Student: The target is ribose-5-phosphate isomerase from Candidatus Nomurabacteria.

Target sequence: MLSKLEKLLNSMKIFIGTDHAGYVLKEKLMSSLKAQGYEIIDKGAYEYNEGDDYPDFVVPVAREVYKDPNNVKGIILGATGEGEAITANKFPHIRAVAYYGQSKCIVDDEADIIVRSRQHNNTNILSLGARYLTEETMMKAVDLWLNTPFSEGERHIRRLGKIDQIRIND

Starting binder: MSDDDDELSYEELKELLIQYYGPKAPNVSDENGENSFDEFLESLFRYYQALENGESTSEYGQEAGKKQMKLEEILEEQGIIPEQ

In silico complex, binder last:
């Protein structure tokens, strides 16, 4: 019972990490989210270091999300967000989406890709490409991502289950 | 799906918070006489219900987070929990 409370309290937390490329934007992101009432857990980088390596900051975030991947969320930043998403997606049950700007849907008037990543893919890590985002566009994407629930559609659950069946250590 | 056997009741959540913060936690008031423990409990329960119902949780989480901070400040000032 007490562990159930601790999981609930942890689901209110947002775990954040970045290498040097997202360092300035991470500070702005954390300041904004704390002002909104989110509890932010900073997994680094804690200082600007041009020579740092993004996996060193992605892994600690992914480990926290992995403890409860359906309820705990993380945000990671890097230059493009692609390498960070690749790193995070090595963890079972991690569903990281890279975002570095909205493209227009060419088929119809679909919702933002950030919204779809939540509704369809139950993404639990948002990987931001800091070199492609302003503070304003970053915050709009983060707000959308945090506010969009997973749809729980049968086909989405089934497809996510197939992803979870992949084993790389066989 | 709304009535899962594993769901927390309001009273169960209250009891867990008492275990978490200690038996004196429900008896504290802020400078306005408001019961900060009850305010956090109510907001946390609304957050929990939004999670269980598959609803957006961000506004509920923001409100619960602010109430939690307020409660913990009071509990620290009164020596009920360690200062941070």
């Amino acid at each position: 019972m007490l562990s159930k409370l601790e999981k609930l309290l942890n689901s209110m937390k947002i775990f954040i990490g970045t290498d040097h490329a997202g360092y300035v934007l991470k500070e702005k992101l954390m300041s904004s989210l704390k002002a909104q009432g989110y509890e932010i857990i900073d997994k680094g980088a804690y200082e600007y270091n041009e020579g740092d390596d993004y996996p060193d900051f992605v892994v600690p975030v992914a480990r926290e999300v992995y403890k409860d991947p359906n309820n705990v969320k993380g945000i990671i930043l890097g230059a493009t967000g692609e390498g960070e998403a690749i790193t995070a997606n090595k963890f079972p049950h991690i569903r990281a989406v890279a975002y570095y700007g909205q493209s227009k849907c060419i088929v119809d008037d679909e919702a933002d890709i950030i919204v779809r990543s939540r509704q369809h893919n139950n993404t639990n890590i948002l990987s931001l490409g800091a070199r492609y985002l302003t503070e304003e566009t970053m915050m709009k994407a983060v707000d959308l991502w945090l506010n969009t629930p997973f749809s729980e559609g049968e086909r989405h659950i089934r497809r996510l289950g197939k992803i979870d069946q992949i084993r790389i250590n066989d | 799906m709304s009535d899962d056997d594993d769901e927390l009741s309001y009273e169960e959540l209250k009891e867990l918070l008492i275990q978490y913060y200690g038996p004196k936690a429900p008896n504290v008031s802020d400078e306005n006489g408001e019961n900060s423990f009850d305010e956090f409990l109510e907001s946390l329960f609304r957050y929990y219900q939004a999670l269980e119902n598959g609803e957006s949780t961000s506004e509920y989480g923001q409100e619960a987070g602010k109430k939690q901070m307020k409660l913990e400040e009071i509990l620290e000032e009164q020596g009920i929990i360690p200062e941070q």

All structures and outcomes here come from computed predictions, so real binding may differ.

The first round is Leu44Val/Ser56Leu. Binder Leu44 rests against target Leu8 and Leu9, while loop residue Ser56 grazes target Asn147 and Pro149. Is the pair positive, negative or null for affinity?

Tutor: Strongly negative, by prediction, with no reliable pose. Shorter, branched valine may fill the hydrophobic contact poorly, but either mutation could be responsible. The starting binder remains the reference, our best so far.

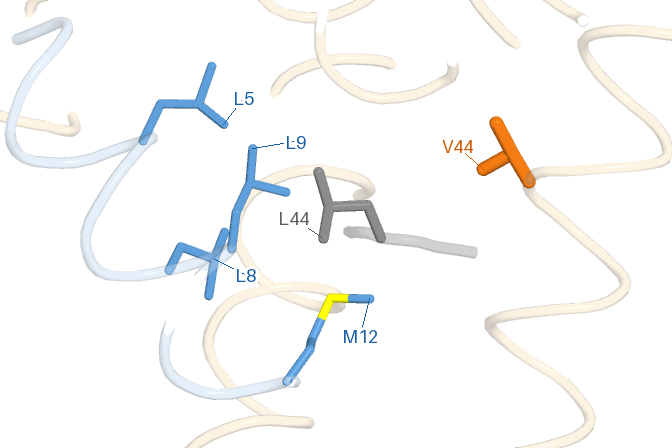
Leu44Val overlaid on the earlier pose near target Leu5, Leu8, Leu9 and Met12, with the old side chain gray, the new orange and target residues blue. Each close-up shows one of several predicted models, with close polar atoms joined by dashes; some don't hold up in repeat predictions, and the text doesn't count them.

Student: Binder Gly65, in helix 4, lightly touches target Met12 and Gly37. Is Gly65Glu a gain or a loss?

Tutor: A predicted loss. Glutamate reaches target Met12, Tyr38 and Glu39, hydrogen-bonding to the Glu39 backbone. It also puts negative charge beside that acidic side chain, and repulsion may outweigh the added contact.

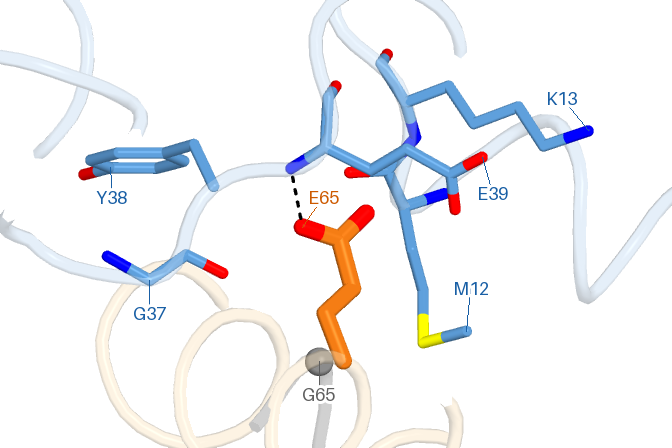
Gly65Glu with target Met12, Gly37, Tyr38 and Glu39.

Student: In helix 2, binder Leu17 sits against target Leu5. Does Leu17Trp outperform the reference?

Tutor: No, it is expected to underperform badly, and no convincing complex emerges. Tryptophan is hydrophobic too, but its rigid rings probably need more room than this site offers.

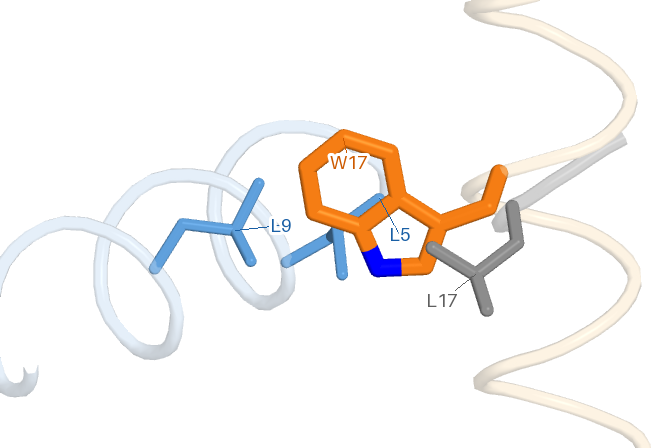
Leu17Trp overlaid on the earlier pose near target Leu5 and Leu9.

Student: The binder's Met1 makes no lasting target contact. How do you rate Met1Phe for affinity?

Tutor: Null, most likely. Phenylalanine only brushes target Glu152, and binder Gln62 loses its hold on target Tyr38 in the model. This terminus seems to contribute little, and we keep methionine.

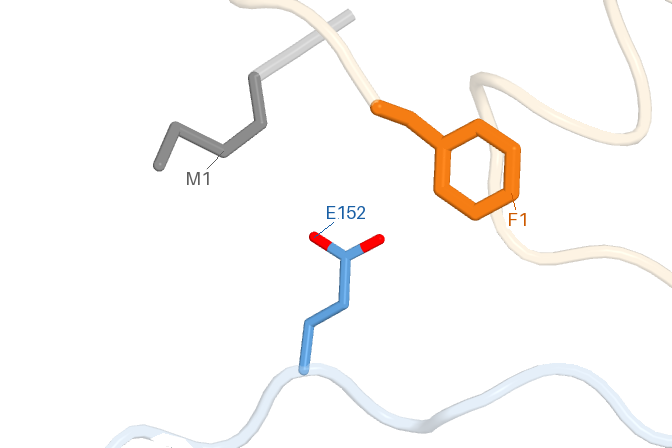
Met1Phe near target Glu152, with the old binder overlaid on the new pose.

Student: Back to binder Ser56, which skims target Asn147 and Pro149. Is Ser56Pro a gain or a loss?

Tutor: Seemingly neither, in the prediction. Proline makes no persistent target contact, suggesting that serine's light touch matters little here. The reference stands.

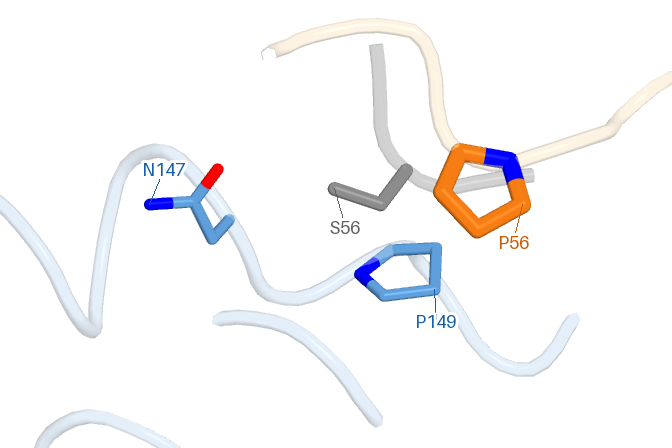
Ser56Pro with target Asn147 and Pro149.

Student: Binder Tyr47, in helix 3, lies against target Leu8 and Met12 and hydrogen-bonds to Ser11. Does Tyr47Phe outperform the reference?

Tutor: No, they are predicted to perform alike. Removing the hydroxyl removes the hydrogen bonding, but the ring still covers target Leu8, Ser11 and Met12, so it probably does the useful work. Tyrosine stays for now.

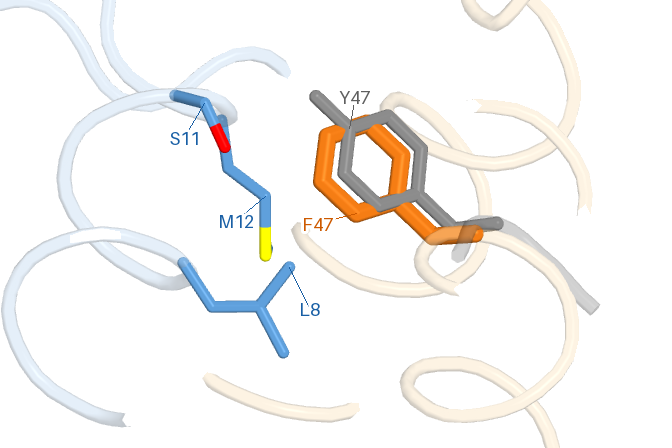
Tyr47Phe with target Leu8, Ser11 and Met12.

Student: Binder Asp6, in helix 1, has a backbone hydrogen bond to target Lys4. How do you rate Asp6Glu?

Tutor: Most likely null for affinity. The bond survives, as one might expect when it uses the backbone, and the charge is unchanged. We keep aspartate.

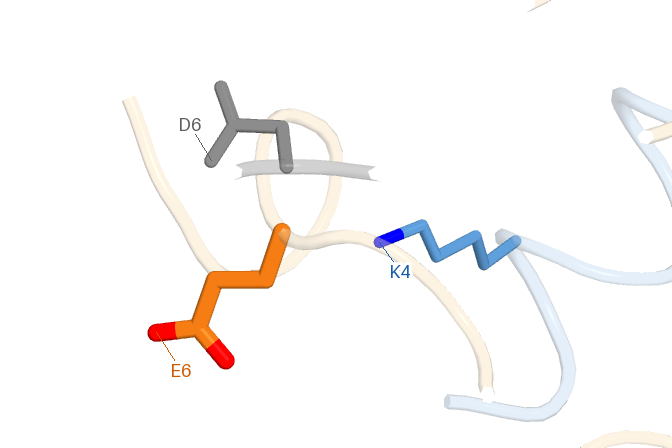
Asp6Glu with target Lys4.

Student: In the following loop, binder Glu7 grazes target Lys4, and binder Leu8 presses against it. Is Glu7Tyr/Leu8His a gain or a loss?

Tutor: A large predicted loss, without a dependable pose. The pair removes both a negative charge near the lysine and a leucine that suits its hydrocarbon stem. Either could matter, and this round cannot separate them.

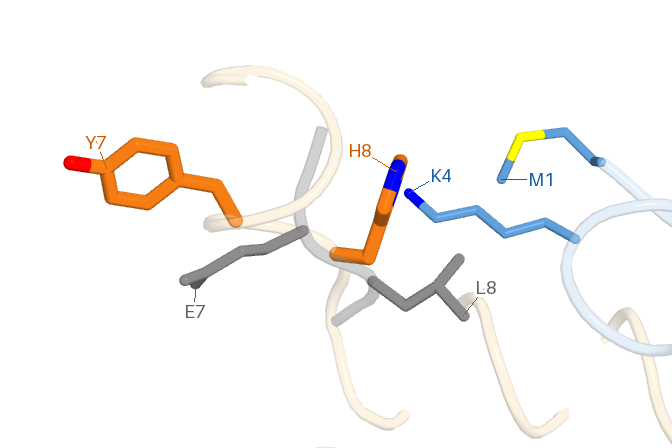
Glu7Tyr/Leu8His overlaid on the earlier pose near target Met1 and Lys4.

Student: Binder Gly65 again, with its faint contact to target Met12 and Gly37. Does Gly65Ala outperform the reference?

Tutor: Yes, it is predicted to, and it becomes the reference. Alanine only skims target Met12, Gly37 and Glu39. Nearby, binder Ser58 shifts its packing from target Asn147 to Tyr38, and binder Gln62 gains target Gly37. Alanine may steady helix 4 better than flexible glycine, without bringing glutamate's charge.

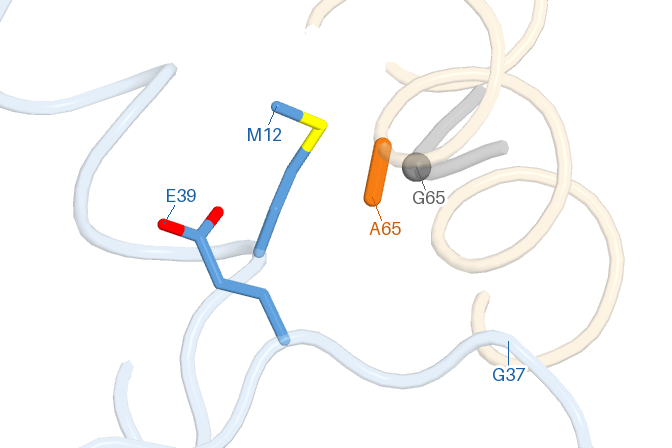
Gly65Ala with target Met12, Gly37 and Glu39.

Student: On that helix, binder Gln62 now leans on target Gly37 and Tyr38 and hydrogen-bonds to the latter. How do you rate Gln62Arg?

Tutor: Positive for affinity, most likely. Arginine retains those contacts, lies against target Gln36 and hydrogen-bonds to its backbone. Its reach and hydrogen-bond donors seem to suit this helix end and loop, although binder Ser58 loses a bond to the target Leu146 backbone. Arg62 joins Ala65 in the reference.

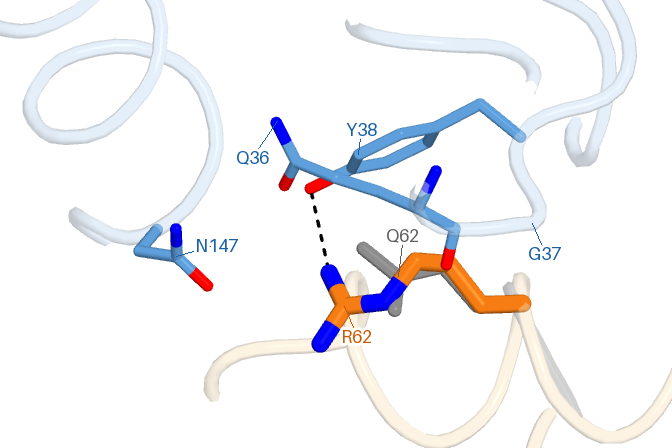
Gln62Arg with target Gln36, Gly37, Tyr38 and Asn147.

Student: Next door, binder Gly61 just reaches target Met12. Is Gly61Asp a gain or a loss?

Tutor: Seemingly a heavy loss, as the prediction finds no trustworthy pose. A carboxylate against methionine would probably shed water without finding a polar partner in return.

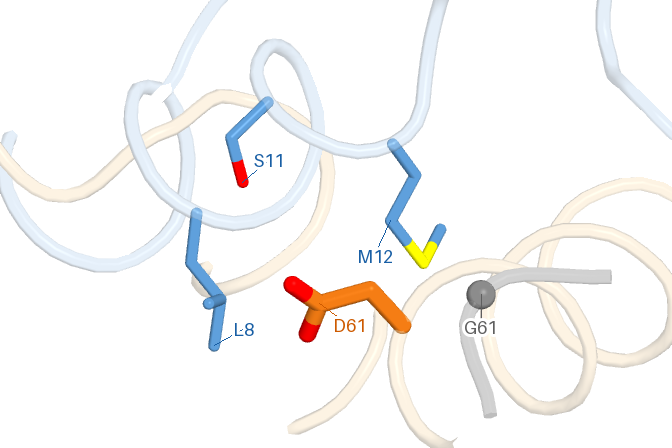
Gly61Asp overlaid on the earlier pose near target Leu8, Ser11 and Met12.

Student: Binder Arg62 spans target Gln36, Gly37 and Tyr38, hydrogen-bonding at both ends. Does Arg62Ala outperform the reference?

Tutor: No, it underperforms in the prediction. Alanine keeps only the Gly37 contact, which supports the idea that this position needs a long, polar side chain. Arginine stays.

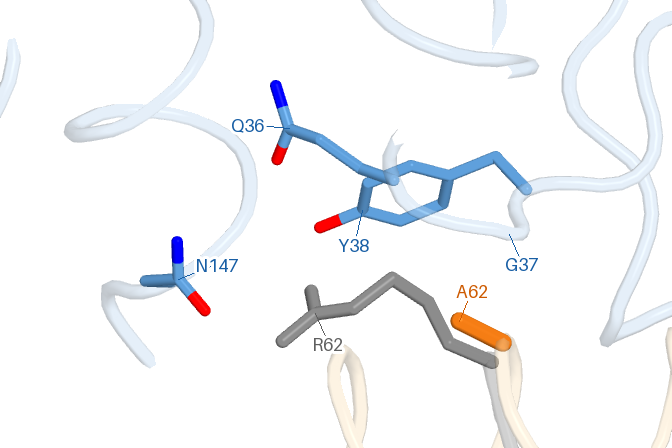
Arg62Ala with target Gln36, Gly37, Tyr38 and Asn147.

Student: Binder Tyr47 still covers target Leu8 and Met12 and bonds to Ser11, while binder Gly61 hardly meets Met12. How do you rate Tyr47Phe/Gly61Met?

Tutor: Positive for predicted affinity, and both mutations enter the reference. Phe47 keeps the ring contacts, and Met61 settles against target Met12, Ile14 and Tyr38. Binder Phe40 also gains target Leu9, and binder Ser58 regains packing with target Asn147.

Since Tyr47Phe alone made little difference on the starting binder, methionine is the likelier cause. It seems to fill a hydrophobic space that glycine leaves empty and aspartate cannot suit.

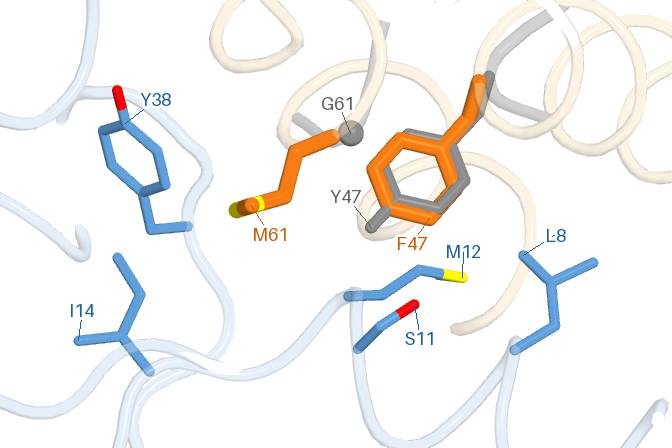
Tyr47Phe/Gly61Met with target Leu8, Ser11, Met12, Ile14 and Tyr38.

Student: In helix 3, binder Leu44 now contacts target Leu8, Leu9 and Met12, and binder Tyr48 rests on target Leu8. Is Leu44Phe/Tyr48Glu a gain or a loss?

Tutor: A large loss, by prediction. Phe44 adds target Leu5, and Glu48 still touches target Leu8. However, binder Phe40, Leu51 and Ser56 lose contacts with target Leu9, Asn71 and Asn147, respectively. The larger ring may disturb the fit, or glutamate may be a poor cover for leucine. Neither can be singled out.

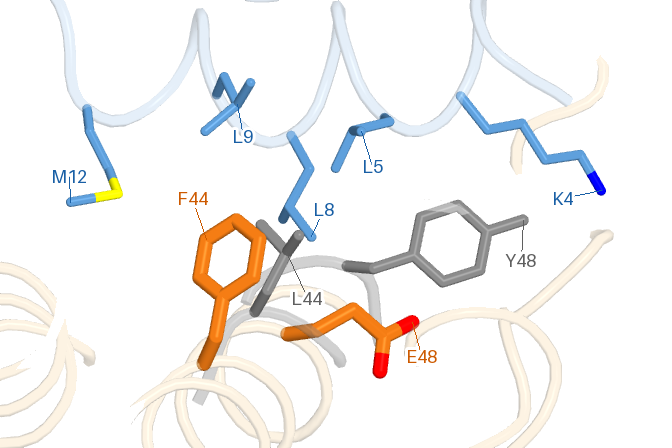
Leu44Phe/Tyr48Glu with target Lys4, Leu5, Leu8, Leu9 and Met12.

Student: Further along helix 3, binder Leu51 lies against target Asn71. Does Leu51Ser outperform the reference?

Tutor: No, their predicted binding is similar. Serine trades the packing for a hydrogen bond to Asn71, and binder Asp6 loses its bond to target Lys4. This polar loop seems to accept either kind of partner. We keep leucine.

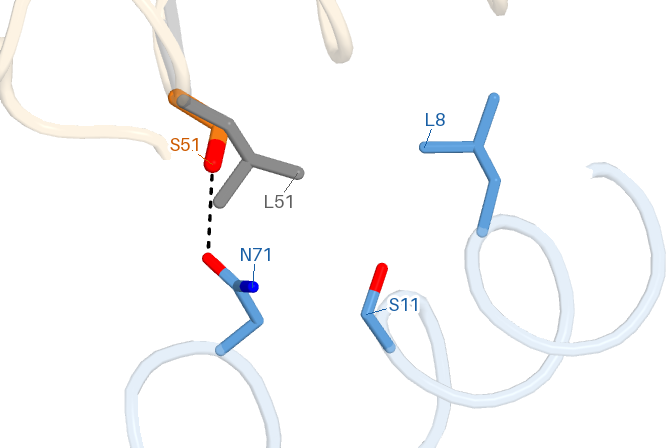
Leu51Ser with target Leu8, Ser11 and Asn71.

Student: Binder Leu44 nestles among target Leu8, Leu9 and Met12. How do you rate Leu44Gln?

Tutor: Strongly negative for affinity, most likely, with no credible pose. Glutamine is close to leucine in size, but its amide would probably be buried without hydrogen-bond partners. This mutation isolates position 44 and suggests it needs to be hydrophobic.

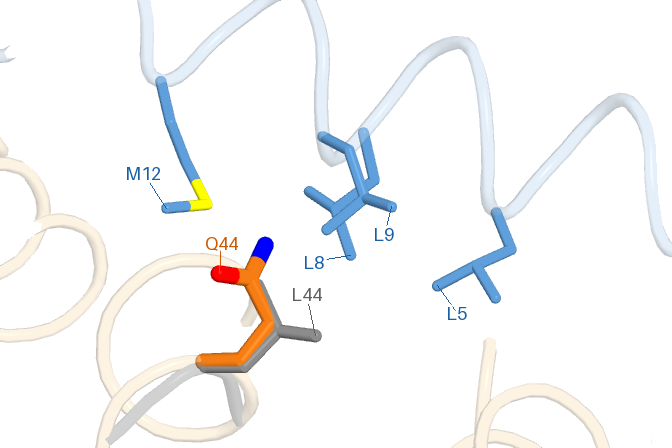
Leu44Gln overlaid on the earlier pose near target Leu5, Leu8, Leu9 and Met12.

Student: Which design is best overall?

Tutor: The one carrying Tyr47Phe/Gly61Met/Gln62Arg/Gly65Ala. It is predicted to bind far better than the starting binder, with a confidently modelled interface.

Final sequence: MSDDDDELSYEELKELLIQYYGPKAPNVSDENGENSFDEFLESLFRFYQALENGESTSEYMREAAKKQMKLEEILEEQGIIPEQ

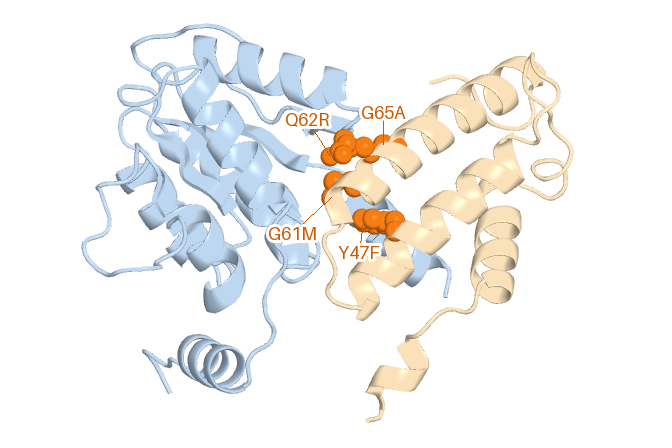
The whole final complex, with the target pale blue, the binder pale orange and side chains that differ from the start as orange spheres.

Student: What does this target want from a binder?

Tutor: The predictions favor hydrophobic cover for the target's first helix, especially Leu5, Leu8, Leu9 and Met12. Binder Leu16, Leu17, Tyr20, Phe40, Leu44, Phe47 and Tyr48 supply it, while binder Leu8 rests on target Lys4. Leucine suits positions 17 and 44, and position 47 takes either tyrosine or phenylalanine.

On binder helix 4, they favor a flexible hydrophobic side chain at 61, reaching target Met12, Ile14 and Tyr38. Position 62 prefers a long hydrogen-bond donor for target Gln36 and Tyr38, and 65 prefers small, neutral alanine. Binder positions 1, 6, 51 and 56 tolerate the single mutations tried.

The predictions argue against tryptophan at 17, glutamine at 44, acidic residues at 61 or 65, and trimming 62 to alanine. They also disfavor Leu44Val/Ser56Leu, Glu7Tyr/Leu8His and Leu44Phe/Tyr48Glu, though only as pairs.